Side-chain replacements in a minibinder designed against FabZ

The target is the 3-hydroxyacyl-[acyl-carrier-protein] dehydratase FabZ from Caldicellulosiruptor saccharolyticus.

Target sequence: MYDVTSILQILPHRYPFLLVDRIIEIEEGKKAKGIKNVTINEPFFQGHFPGNPVMPGVLIVEAMAQVGAVAILSKEEFKGKTPFFAGIDKVRFKKVVRPGDVLLIETELISLKGYIGKAKATAYVEGEVVCEGELLFAIK

Starting binder sequence: GDDEEKKKKALEFLKKLLEQLKEFDEEYKDNDEESYQKAFKKLFKIFLFGEFLMMENGISAEDQFRFLMDLFPYDFEIQEAMIEANR

All structures and binding outcomes described here are computed, and none has been measured.

The binder bearing L48→W is predicted to stick to the target better than the starting design. In the binder's third helix, L48 touches only target F85, whereas tryptophan spans target F84 and F85, and binder F52 also comes against F84. The broad indole ring probably covers this aromatic stretch of strand more fully. This mutant becomes the working design.

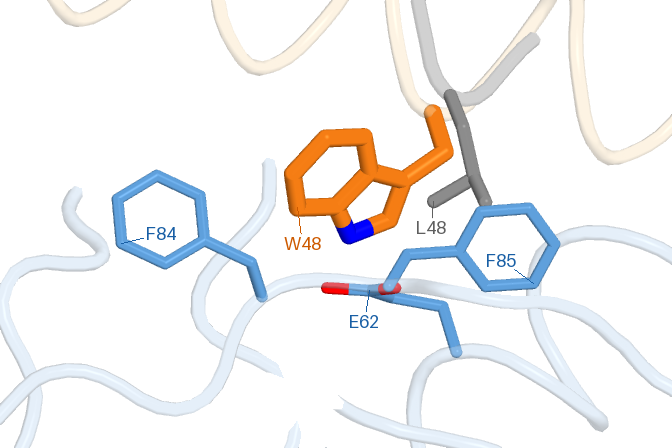
L48→W near target E62, F84 and F85, with the old side chain in gray, the new one in orange and target residues in blue. Only one of the repeated predictions is pictured each time, with dashes for its possible hydrogen bonds; the text follows the consensus of the predictions, so the two can differ.

The predicted binding call for F76→H, in the fourth helix, is a gain. Phenylalanine lies against target F49 and V54, while histidine keeps only F49; elsewhere, binder A61 picks up target P16. A smaller, more polar ring may suit this site, but the contacts do not clearly explain the improvement. H76 is carried forward.

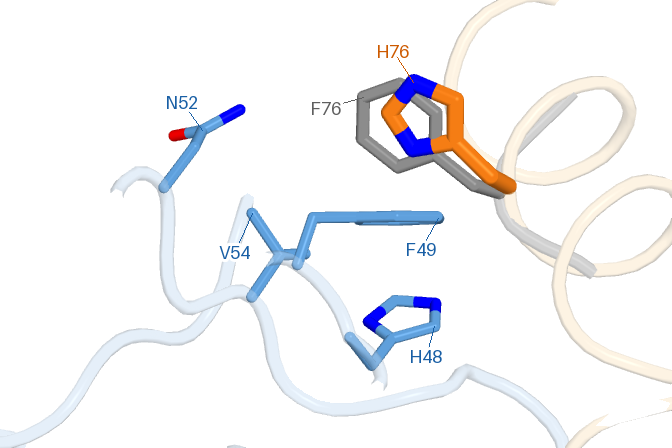
F76→H with target H48, F49, N52 and V54.

As a result of F72→T, predicted affinity is neither gained nor lost. In the fourth helix, F72 reaches target F44, G47, H48 and P56, and the short threonine retains only H48. Binder F65 adds a contact with target Y15, but it is unclear why losing the ring costs so little. The working design keeps F72.

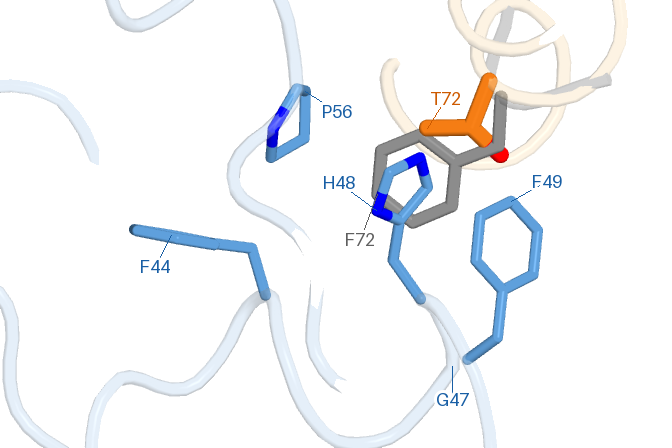
F72→T with target F44, G47, H48, F49 and P56.

The mutant combining E33→Q, Q64→R, L68→R and I83→F is expected to bind far more weakly than the working design. Q33 gives up the salt bridge to target R92. R64 loses target P16 and F17, and R68 only grazes F17, where leucine met both F17 and L59. F83 stays against the target's F93 to V96 segment but lacks the backbone hydrogen bond to F93. Placing arginines at a nonpolar patch is a plausible cause, although the effects cannot be separated. None of the replacements is kept.

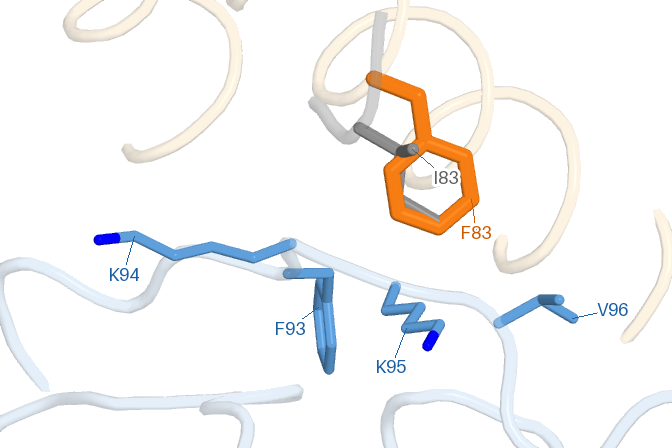
I83→F with target F93, K94, K95 and V96.

For D75→Y, the computed call is a large loss. From the fourth helix, D75 sits against target P56 and G57 and hydrogen-bonds to the backbone of G57 and V58. Tyrosine merely touches V58, and binder F40 loses target G57, V58 and V61, despite new contacts from binder W48 and M54. A small carboxylate is well suited to accepting hydrogen bonds from backbone amides at the start of a helix, and the bulky ring probably both removes this anchor and disturbs nearby packing. D75 stays.

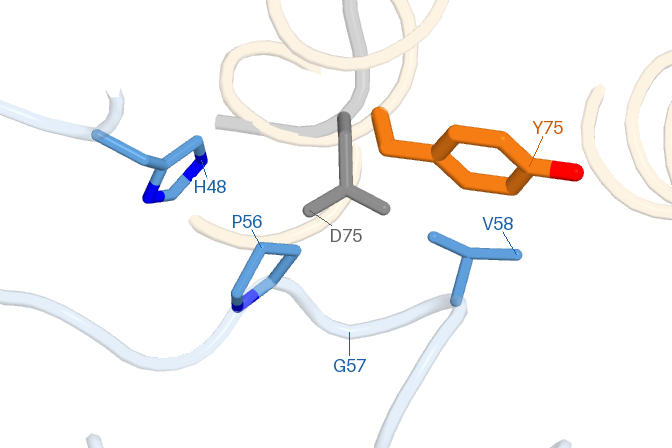
D75→Y with target H48, P56, G57 and V58.

With N31→K, F44→Y, E51→R and F65→M together, modelled affinity is gained. In the third helix, Y44 preserves the phenylalanine's contacts with target V58, V61, E62, F85 and I88 and adds a hydrogen bond to E62. R51 forms a salt bridge with that same glutamate, removing the likely repulsion from E51. In the fourth helix, M65 keeps target P43 and F44 and extends to P16 and F17. Loop position 31 has no lasting hold on the target with either residue. Better pairing with E62 is a reasonable explanation, but no replacement is tested alone. All four enter the working design.

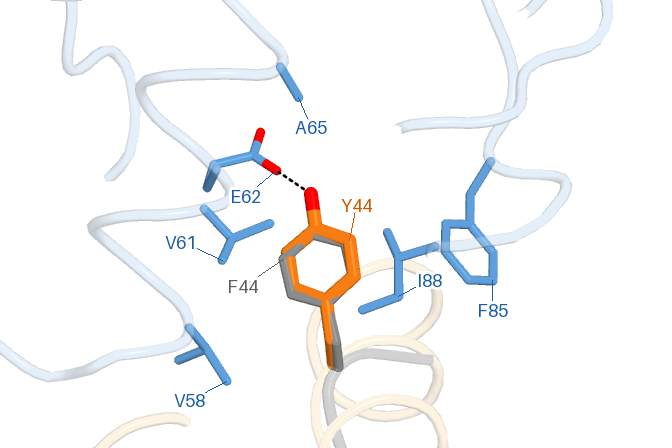
F44→Y with target V58, V61, E62, A65, F85 and I88.

The binder bearing I83→V is predicted to hold the target about as well as the working design. Valine, in the fourth helix, still meets target F93, K94 and K95 but no longer reaches V96. The extra methyl group of isoleucine thus appears to contribute little. I83 is retained.

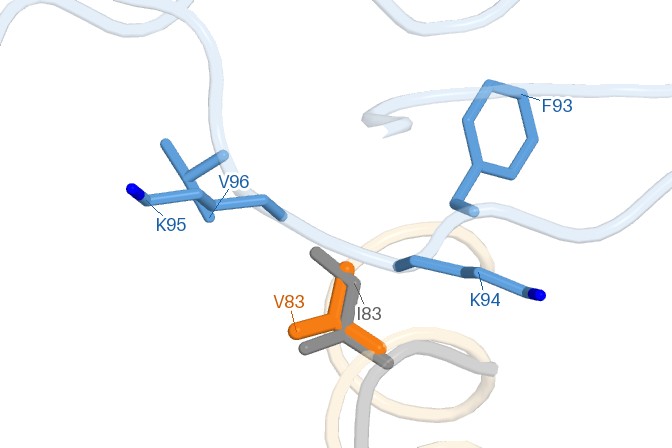
I83→V with target F93, K94, K95 and V96.

The binding prediction for Q37→Y, M65→S, M69→I and Q79→Y is a large loss. Y37 trades a hydrogen bond to the backbone of target V91 for bonds to D89 and the K90 backbone. Y79 likewise exchanges the backbone of target M55 for that of K95, and adds contacts with G57 and I60. Position 69 only brushes target Q46 before and after, while S65 abandons target P16, F17, P43 and F44. Uncovering that nonpolar patch, or losing the glutamines' original bonds, may outweigh what the tyrosines add. The mutant is set aside.

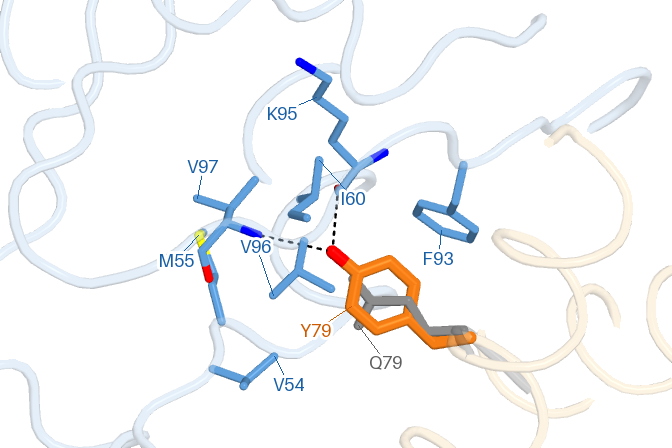
Q79→Y with target V54, M55, I60, F93, K95, V96 and V97.

As a result of Y44→D, K45→Q, F47→Y and F52→Y, all in the third helix, predicted affinity falls. D44 retains only target I88 and puts a negative charge where tyrosine had bonded to E62. Q45 lets go of target F85. Y47 gains a hydrogen bond to target E62 but loses F17, and Y52 adds one to the F85 backbone. These new bonds probably cannot make up for the missing ring at position 44, although that replacement is not isolated. The working design is unchanged.

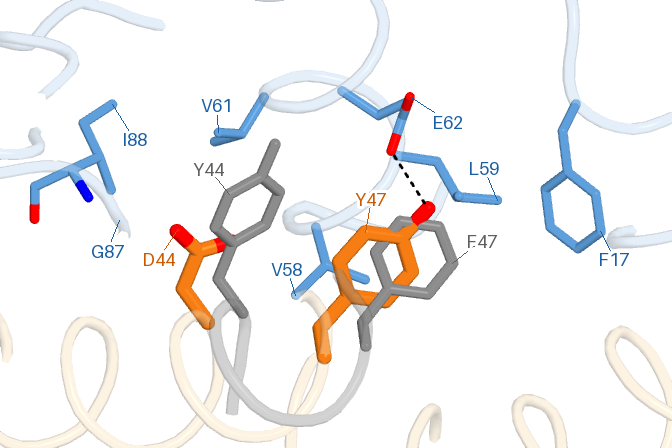
Y44→D and F47→Y with target F17, V58, L59, V61, E62, G87 and I88.

The F52→N mutant is expected to stick about as well as the working design. Phenylalanine rests against target F84, whereas asparagine finds no stable partner on the target. The contact seems dispensable, perhaps because binder W48 already covers F84. F52 remains.

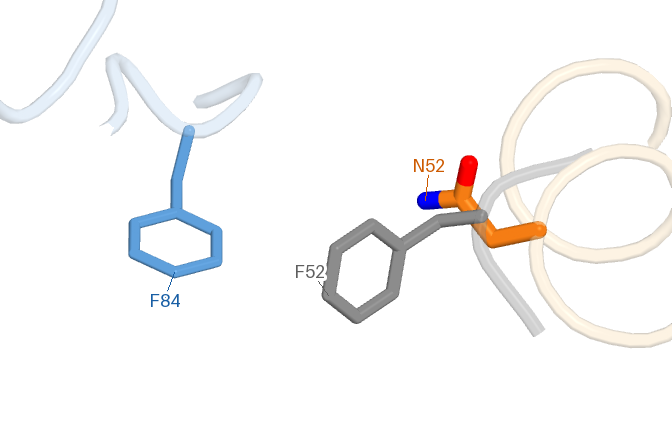
F52→N with target F84.

The computed binding call for Q64→L is a loss. In the fourth helix, Q64 lies across target P16 and F17, while leucine touches only F17. Although these partners are nonpolar, a more hydrophobic side chain does not help, possibly because its branched shape fails to reach the proline. Q64 is kept.

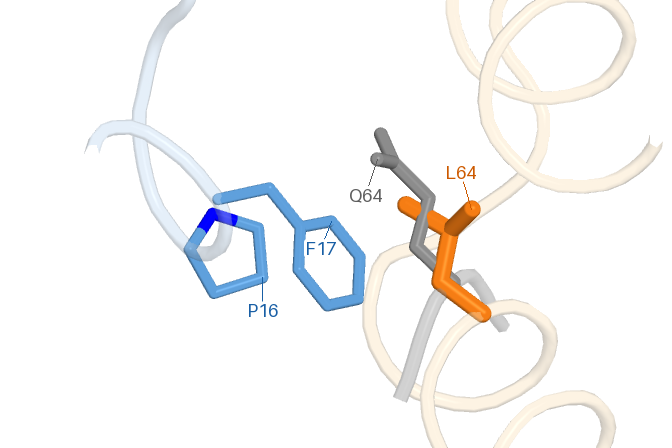
Q64→L with target P16 and F17.

With Q64→E, modelled affinity is lost. Glutamate also keeps target F17 without P16, and binder L68 slips off target L59. Because glutamate is nearly the same shape as glutamine, shape alone is unlikely to account for the preference; a charge may be poorly tolerated beside these rings. The replacement is not adopted.

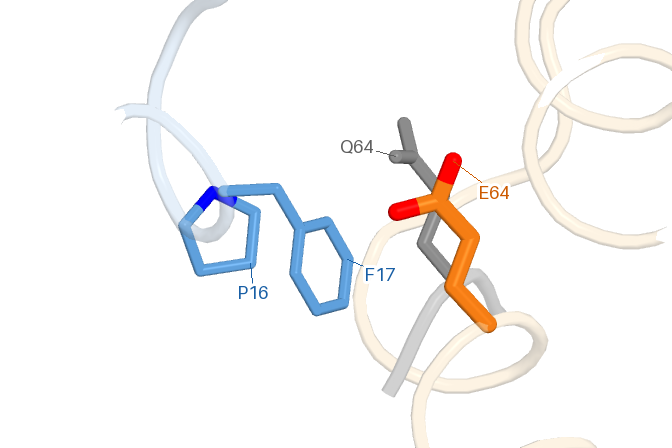
Q64→E with target P16 and F17.

The binder bearing Q64→I is predicted to bind less well than the working design. Isoleucine touches target F17 alone, and binder A61, L68 and F72 lose target Y15, L59 and G47, respectively. Leucine, glutamate and isoleucine all forfeit P16, suggesting that glutamine's combination of reach and a neutral polar tip fits this site. Q64 again stays.

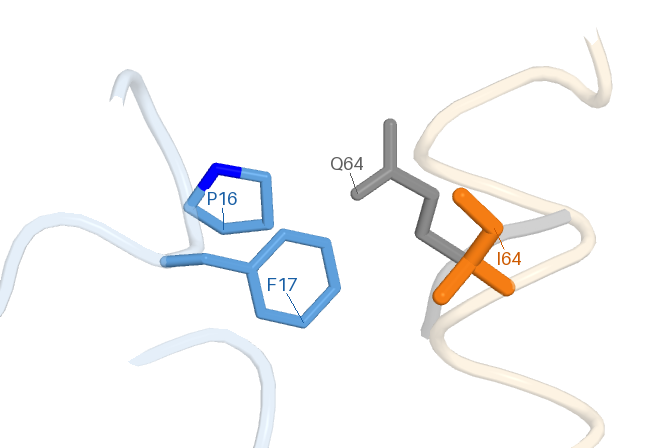
Q64→I with target P16 and F17.

For K41→M, the predicted call is no change. Both side chains lie against target I88 from the third helix. The aliphatic portion of lysine probably supplies this contact, so its charge appears to matter little in the working design, which keeps K41.

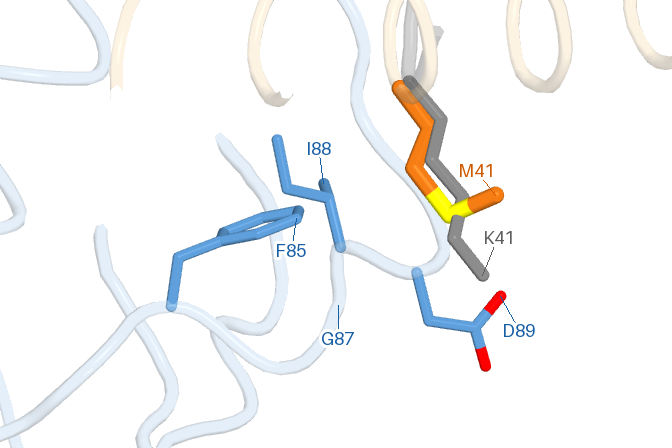
K41→M with target F85, G87, I88 and D89.

As a result of E33→L, K45→A, F52→W and Q64→E, computed affinity declines. L33 touches target R92 but cannot form the salt bridge, although binder M82 and N86 gain interactions with that arginine. A45 and W52 lose target F85 and F84, respectively, and E64 again loses P16. Since Q64→E is unfavorable alone, it may explain much of the decline, leaving the other effects uncertain. None is carried forward.

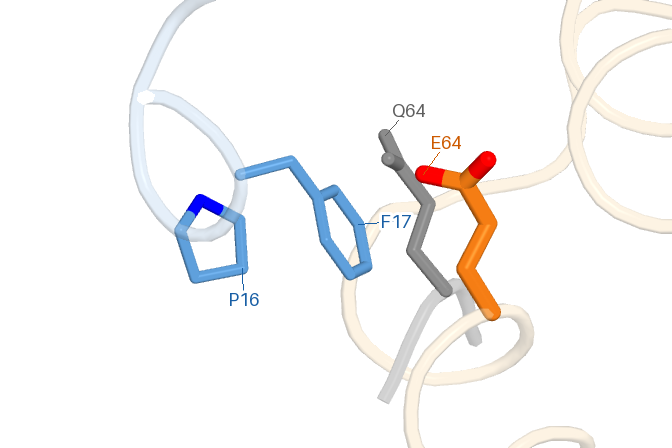
Q64→E with target P16 and F17.

The binder bearing L68→M is expected to hold the target about as well as the working design. Methionine reproduces leucine's contacts with target F17 and L59, suggesting that either medium-sized nonpolar side chain serves here. L68 is retained.

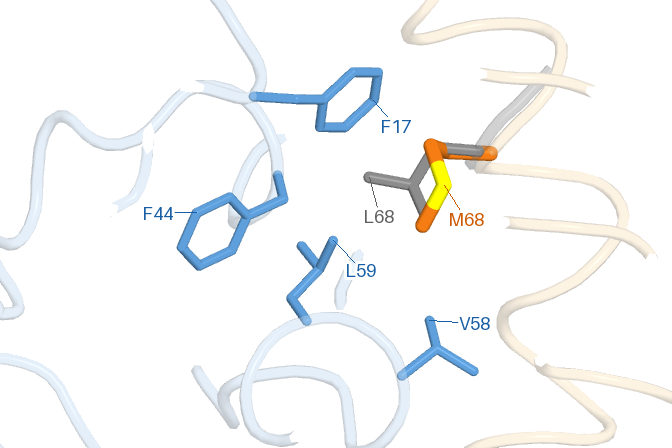
L68→M with target F17, F44, V58 and L59.

The best design overall carries N31→K, F44→Y, L48→W, E51→R, F65→M and F76→H. It is predicted to bind far better than the starting design, with a confidently modelled interface.

Final binder sequence: GDDEEKKKKALEFLKKLLEQLKEFDEEYKDKDEESYQKAFKKLYKIFWFGRFLMMENGISAEDQMRFLMDLFPYDHEIQEAMIEANR

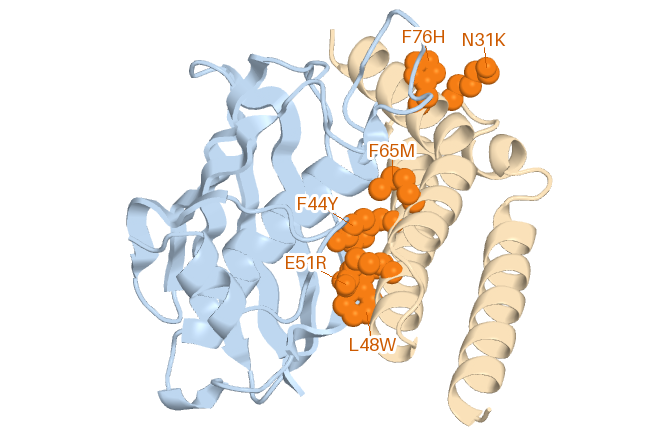
The whole final complex, with the target in pale blue, the binder in pale orange and side chains that differ from the start as orange spheres.

Along the binder's third helix, the predictions favor aromatic coverage of the target's nonpolar surface, with W48 against target F84 and F85. Binder F40, Y44 and F47 cover the region around target V58, although F40 is never varied. Target E62 appears best met by a hydrogen-bond donor and a positive charge, as supplied by Y44 and R51, with the caveat that these were introduced as part of a group.

Along the fourth helix, the predictions favor a small hydrogen-bond acceptor, D75, at the backbone of target G57 and V58, and histidine over phenylalanine at position 76. The patch around target P16 and F17 is best served by neutral Q64 alongside nonpolar residues at positions 65 and 68. Binder positions 41, 52, 72 and 83 tolerate the single replacements tried.

The models argue most directly against a bulky ring at binder position 75 and against leucine, isoleucine or glutamate at 64. Evidence from combined mutants also suggests avoiding arginine at 64 and 68, small polar residues at 44 and 65, and the loss of the E33 salt bridge or of the backbone bonds made by Q37 and Q79.